Side-chain changes in a nanobody designed against a Streptomyces WXG100 protein

The target was a WXG100 family type VII secretion target from Streptomyces, possibly a single domain of it, and the site lay on its helices.

Target sequence: MSYRPTDWHVLDLDNDPTPGDPARIRKLAGTLHDFADDVSDVLRDLKGIAKEDEILSWAGKTAEVFADEFEDAPKQLRKLKKSYGLAGDALATFWPDLQDAQEKAAKALRDAARPVRNSPPPRPR

Starting nanobody (VHH): QVQLQESGGGLVQAGGSLRLSCAASRSGYRIYASNWYRQPPGMQRELVATIARAGYIKYADSVKGRFTISRDRARNTVYLQMNSLKPEDTGVYYCNAILKERGQRDDEEYWGQGTQVTVSS

Predicted starting complex, target first:
């Protein structure tokens, strides 16, 4: 776990202006991407089942009803893949921005920090 | 073990173009995002461009309209086309990927060795 500075009052701020954990957001983005890939695997398997069900099409009208239901399922799975993929992308592109903003905020705080008024300045750390 | 290899850097006049490539050494991994970073002389490394797994692309403001990131999924290669280059674009350009290799539980951040880009006025 990364440590965040706590002396934000030096910049007239009540709290850390860049809260959050970039590493956790990165891992969540990966999880969302993994789910989207799992949906893609299911979609591929459904398409394979439809091809294997060519033998069942010899049963006539029942195969037509079954094929109609298959049409809806792949459409719903494509929507799931897309929405989870987009959510993963949003987080994957956000966490580096958060990390950069946190580094800039921490630098501004270090630059504004003041030594103790009634003592010599602290030695360099 | 996956290794990232940049190529295409060099010396170019202001206004010129370069195309950087970042090739991964093998298959069998899942890439969640690919990035280009650059480090100007004496400065901190900065993000230049991102392409995420589902296709979202983002650029640093300083390069929008001049740089284009793309990828070839079949060859596991990411490109950075750099046009209208300026002296301020000078630096070492690093390929970066967030990926999970076969057998790993968690993703990891991988870096290339860097390629020098020098833009003379």

Numbering is sequential along each chain and follows no antibody scheme. The starting binder's CDR1 faced target His33, Asp34 and Asp37, its CDR2 backbone hydrogen-bonded to target Asp89, and its CDR3 reached target Arg26 and Trp95. However plausible, all structures and binding effects here were computed, not measured. Each trial began from the best design so far, the working design.

1. In terms of predicted binding, Tyr32→Phe in CDR1 was a large step backward. The tyrosine had rested against target Gly30, His33 and Asp34 and hydrogen-bonded to Asp34, whereas the variant could not be placed reliably. Phenylalanine lacks only the hydroxyl, which suggested that this bond mattered. Tyr32 stayed.

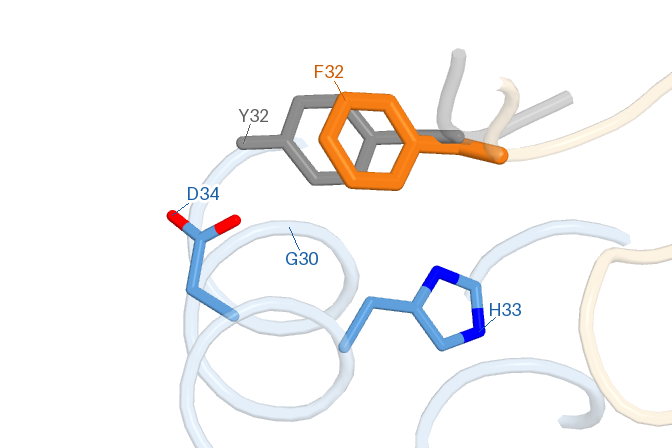
Tyr32→Phe beside target Gly30, His33 and Asp34, with the old side chain gray, the new one orange and target residues blue. In every panel, a dashed line is a polar contact in that particular model; the description keeps to bonds found in a majority of the models.

2. The modelled interface after Tyr56→Trp in CDR2 was about as stable as before. The backbone bond and packing with target Asp89 survived, while the larger ring traded target Thr93 for Ala90, apparently an even exchange. The change was not kept.

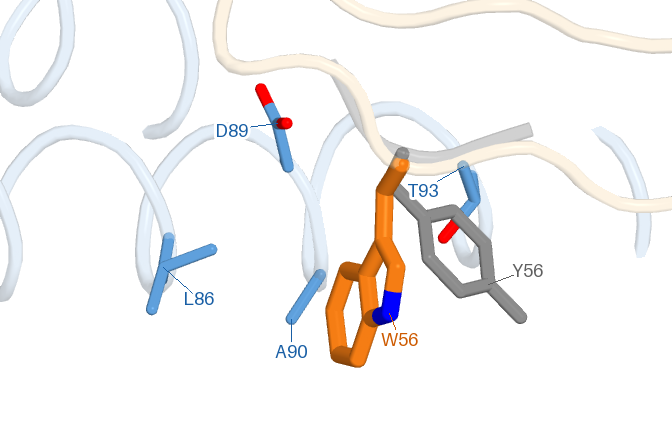
Tyr56→Trp beside target Leu86, Asp89, Ala90 and Thr93.

3. For the Ala54→Tyr variant in CDR2, predicted binding strength grew. Alanine had touched target Gly85 and bonded to Asp89 through its backbone. Tyrosine preserved this, added packing against target His33, Ala36 and Lys81, and hydrogen-bonded to the side chain and backbone of Asp37. A long ring with a polar tip probably suited surface that a methyl group could not reach. Binder Asp106 also gained a salt bridge to target Lys27. This became the working design.

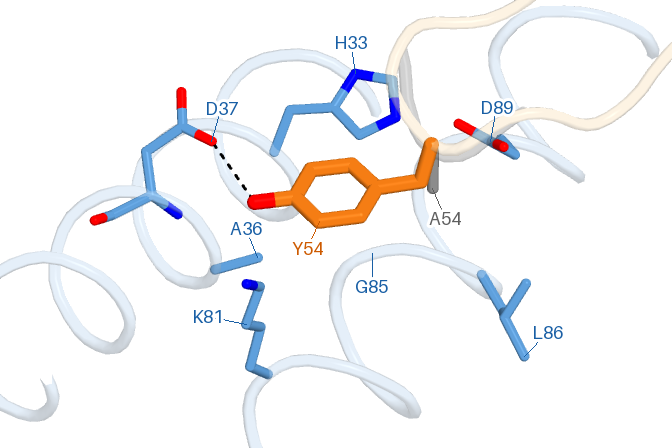
Ala54→Tyr among target His33, Ala36, Asp37, Lys81, Gly85 and Asp89.

4. Incorporating Asp106→Trp in CDR3 was predicted to leave affinity essentially unaltered. Packing against target Lys27 replaced the salt bridge to it, and binder Asp107 settled against target Arg26. The new contacts may have offset the lost charge pair. Asp106 stayed.

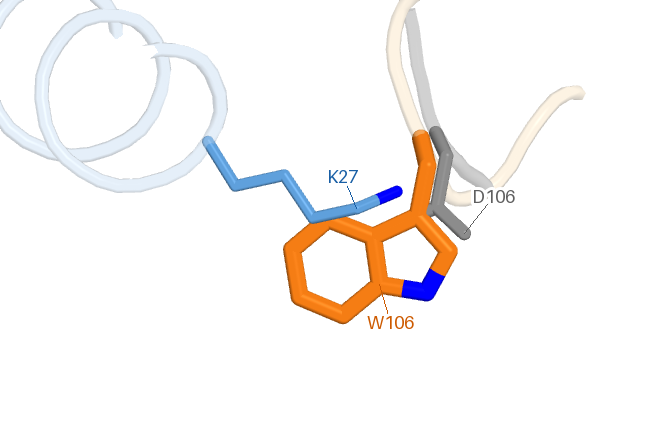
Asp106→Trp beside target Lys27.

5. Next came Tyr54→His, which lowered computed affinity sharply relative to the working design. Histidine touched target His33, Gly85 and Asp89 and kept the backbone bond, but lost Ala36, Lys81 and the hydrogen bonds to Asp37. The smaller ring seemed too short to span the patch, and tyrosine was retained.

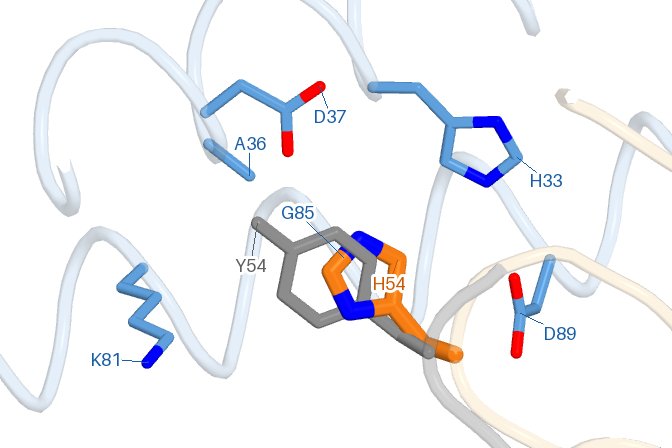
Tyr54→His among target His33, Ala36, Asp37, Lys81, Gly85 and Asp89.

6. In terms of predicted binding, Lys58→Asn in CDR2 was an improvement. Lysine had formed a salt bridge with target Asp97 and bonded to the Thr93 backbone; asparagine hydrogen-bonded to Asp97 and lay against Thr93. In the binder's framework, Leu47 gained contact with target Pro96 and Asp97, and Gln44 bonded to the backbone of target Glu103. Binder Tyr56 lost target Thr93, and binder Asp106 lost its salt bridge. The shorter side chain may have let the framework approach more closely. Asn58 was carried forward.

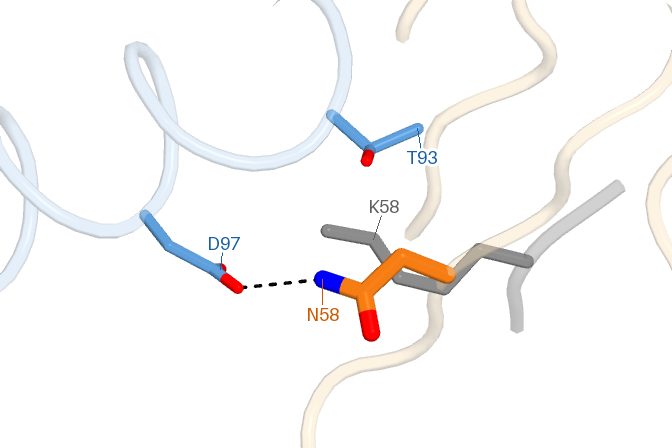
Lys58→Asn beside target Thr93 and Asp97.

7. After Ile98→Leu in CDR3, the interface was predicted to be about as stable as before. Isoleucine had touched target Trp95, and leucine reached Arg26 too, but binder Asn58 lost its hydrogen bond to target Asp97. The two hydrophobic isomers appeared interchangeable here, and Ile98 stayed.

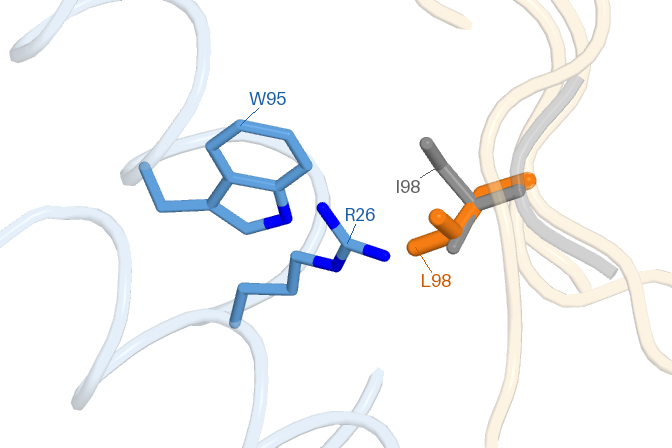
Ile98→Leu beside target Arg26 and Trp95.

8. For the variant combining Arg30→Lys, Tyr56→Thr, Ile98→Val and Lys100→Arg, expected binding strength grew. In CDR1, Lys30 kept the salt bridges to target Asp34 and Asp37, as CDR3's Arg100 did with Asp34. Thr56 gave up target Leu86 and Ala90 but touched Thr93 and added a hydrogen bond to Asp89, a natural partner for its hydroxyl. Val98 met target Arg26 instead of Trp95, which binder Glu109 now touched. Framework Gln44 lost its bond to target Glu103, and framework Leu47 its packing with target Asp100. No single change could be credited, and all four entered the working design.

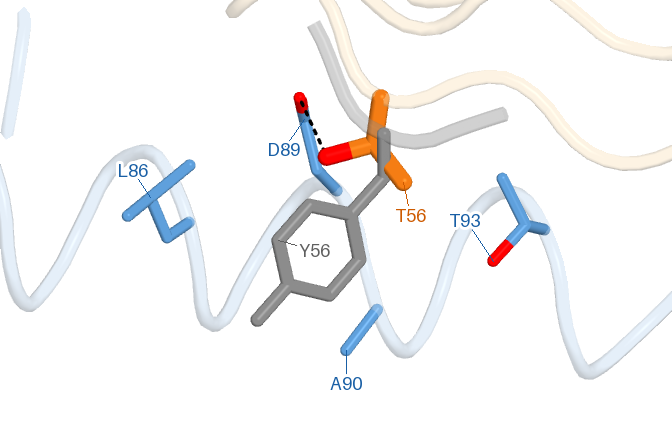
Tyr56→Thr beside target Leu86, Asp89, Ala90 and Thr93.

9. Incorporating Val98→Trp did not appreciably alter predicted affinity. Tryptophan added target Trp95 to valine's contact with Arg26, while binder Glu109 lost Trp95, so one contact may simply have replaced another. Framework gains, including a salt bridge from binder Glu46 to target Lys104, brought no evident benefit. Val98 stayed.

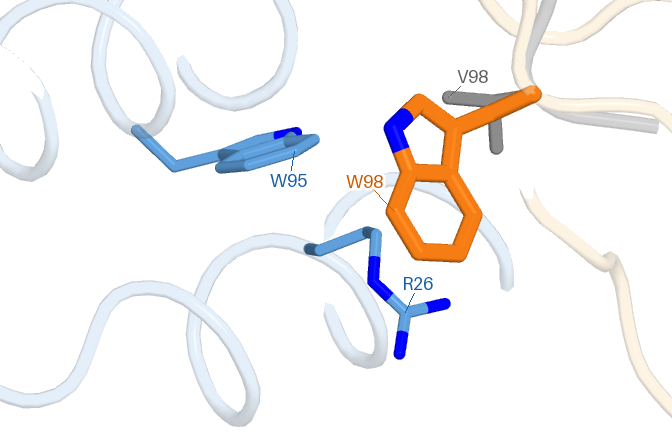
Val98→Trp beside target Arg26 and Trp95.

10. With Tyr54→Asp, computed affinity fell far below that of the working design. The binder adopted a different pose, and in place of tyrosine's broad contacts, aspartate only grazed target Arg44. Besides removing the ring, the change put a negative charge near target Asp37 and Asp89, which probably repelled it. It was dropped.

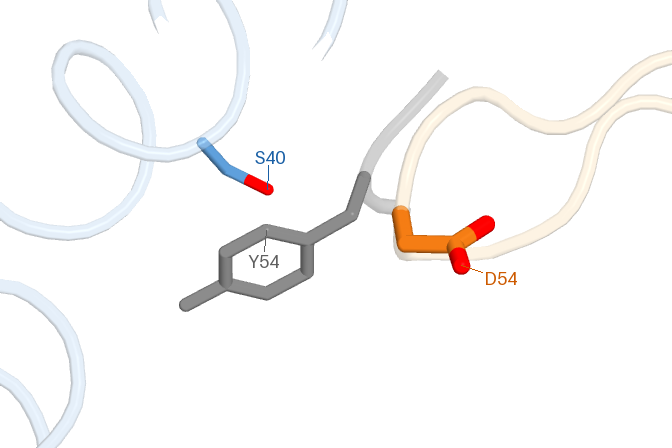
Tyr54→Asp near target Ser40, with the old binder laid onto the new pose.

11. For predicted binding, Asn35→Asp in CDR1 was a large step backward. Asparagine had only brushed target Pro96, yet the variant had no dependable placement. That slight contact did not explain the loss, though extra negative charge facing an acidic surface was one possibility. Asn35 stayed.

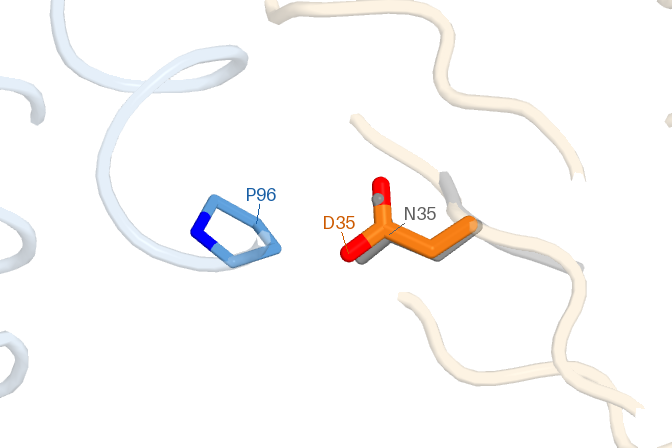
Asn35→Asp near target Pro96, with the variant laid onto the earlier design's pose.

12. The modelled interface after Tyr54→Pro was far less stable, and no convincing complex emerged. Proline lacks both tyrosine's reach and a backbone NH, so it probably sacrificed the bond to target Asp89 along with the ring's contacts, and may have distorted the loop. It was discarded.

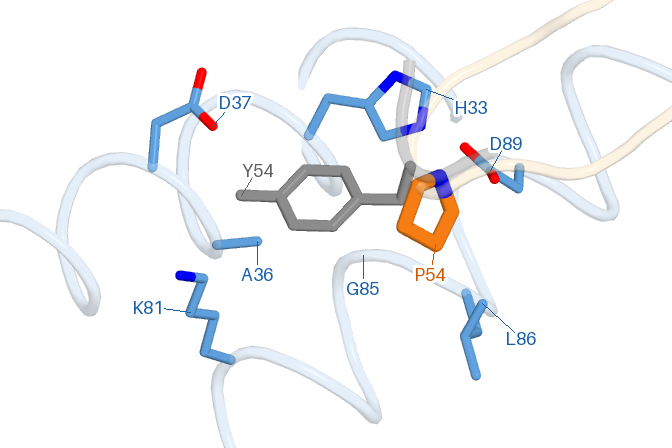
Tyr54→Pro near target His33, Asp37, Gly85 and Asp89, with the variant laid onto the earlier design's pose.

13. For the variant with Lys30→Phe, Tyr32→Arg, Asn35→Ile and Ala52→Val, predicted binding strength shrank. Phe30 lost lysine's salt bridges and found no lasting partner. Arg32 paired with target Asp34 and Asp37 but gave up tyrosine's packing. Ile35 sat more firmly against target Pro96, and Val52 in CDR2 reached target Ala92 as well as Asp89. Binder Leu47 lost target Pro96 and Asp97, and binder Thr50 lost target Thr93. The losses apparently outweighed the gains, though blame could not be assigned to one change. None was kept.

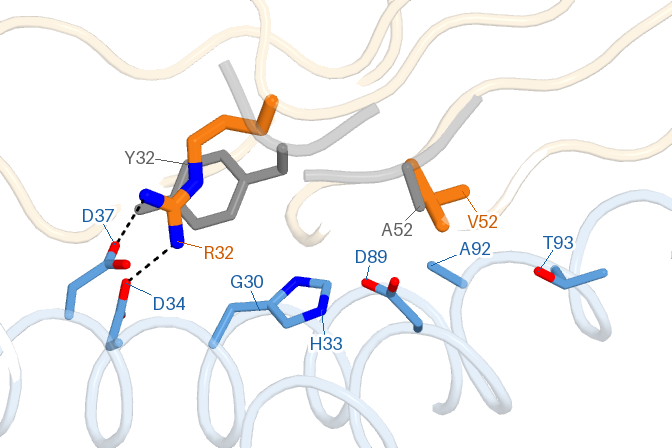
Tyr32→Arg and Ala52→Val among target Gly30, His33, Asp34, Asp37, Asp89 and Ala92.

14. Incorporating Val98→Gly was predicted to reduce affinity greatly. Valine's contact with target Arg26 vanished without replacement. Binder Lys30 also lost its salt bridges and binder Tyr32 lost target Gly30, although binder Arg53 and Arg100 gained bridges to target Asp34 and Asp37, respectively. Glycine may have loosened CDR3 and unsettled its neighbors. Val98 stayed.

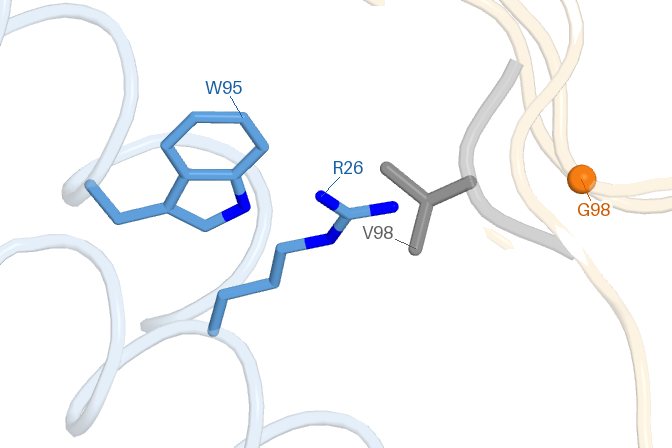
Val98→Gly beside target Arg26 and Trp95.

15. Tyr54→Arg, Thr56→Arg, Val98→Leu and Asp106→Gly came together, and computed affinity was greatly lowered. The variant could not be positioned with confidence, so its contacts were unknown. Asp106 had hardly met target Lys27, and Leu98 had been tolerated earlier. Suspicion therefore fell, without proof, on the arginines, which replaced side chains bonded to target Asp37 and Asp89. The set was dropped.

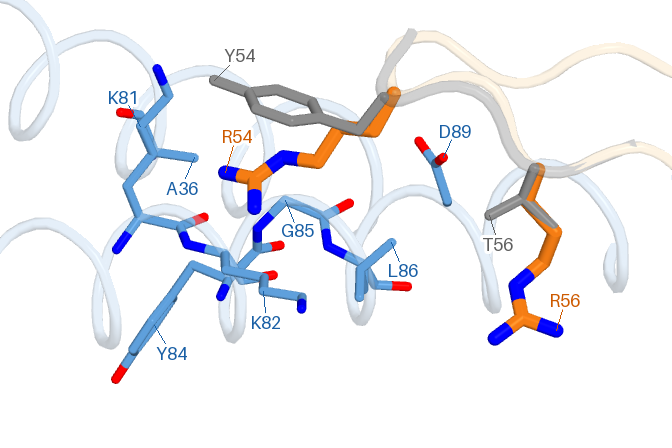
Tyr54→Arg and Thr56→Arg near target Lys81, Gly85, Leu86 and Asp89, with the variant laid onto the earlier design's pose.

16. In terms of predicted binding, combining Thr50→Leu, Tyr54→Ile, Thr56→Asn and Glu109→Lys was a step backward. Leu50 in CDR2 still touched target Thr93, and Lys109 in CDR3 met target Arg26 as well as Trp95. Ile54 reached only target Gly85 and Asp89, while Asn56 lost target Thr93 and the side-chain bond to Asp89; both kept their backbone bonds. Binder Leu47 lost target Asp97. Removing Tyr54 was a likely contributor, though not isolated here, and the working design stood.

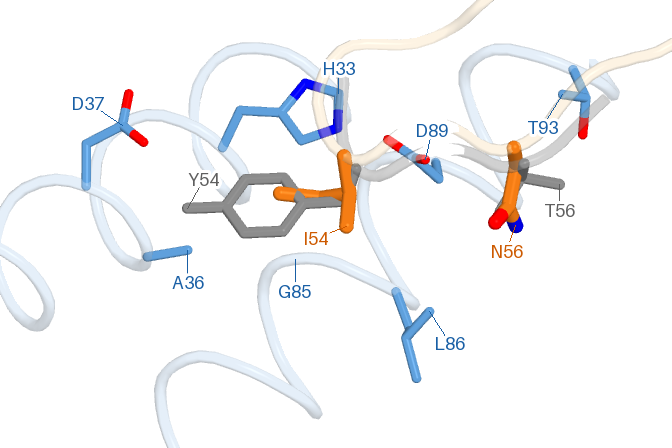
Tyr54→Ile and Thr56→Asn among target His33, Asp37, Gly85, Asp89 and Thr93.

The best design overall came from trial 8 and carried Arg30→Lys, Ala54→Tyr, Tyr56→Thr, Lys58→Asn, Ile98→Val and Lys100→Arg. It was predicted to bind far better than the start, with moderate confidence in the modelled interface.

Final sequence: QVQLQESGGGLVQAGGSLRLSCAASRSGYKIYASNWYRQPPGMQRELVATIARYGTINYADSVKGRFTISRDRARNTVYLQMNSLKPEDTGVYYCNAVLRERGQRDDEEYWGQGTQVTVSS

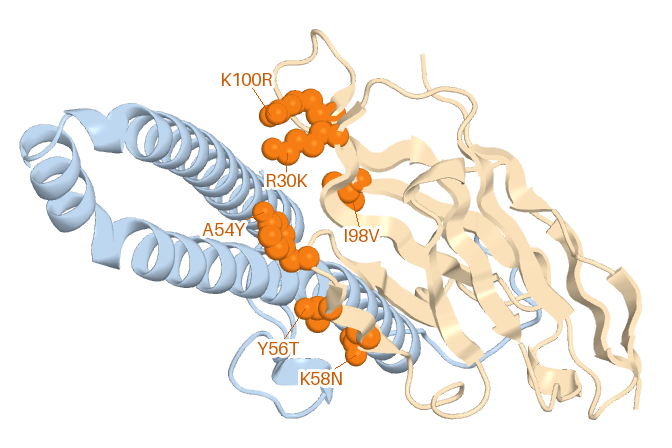
The whole final complex, with the target pale blue, the binder pale orange and side chains that differ from the start as orange spheres.

The predictions favored tyrosines at binder positions 32 and 54, their rings against target His33 and their hydroxyls able to bond to Asp34 and Asp37. Positive side chains at binder positions 30, 53 and 100 paired with those same aspartates, while the backbone of binder residues 53 to 56 held target Asp89. Asparagine beat lysine at binder position 58, whereas Thr56 was supported only as part of a group. Binder position 98 seemed to need a hydrophobic side chain, with sizes from valine to tryptophan tolerated.

On the binder, the predictions argued against phenylalanine at 32, aspartate at 35, glycine at 98, and histidine, aspartate or proline at 54. Extra bulk from tryptophan at 56, 98 or 106 brought no predicted gain.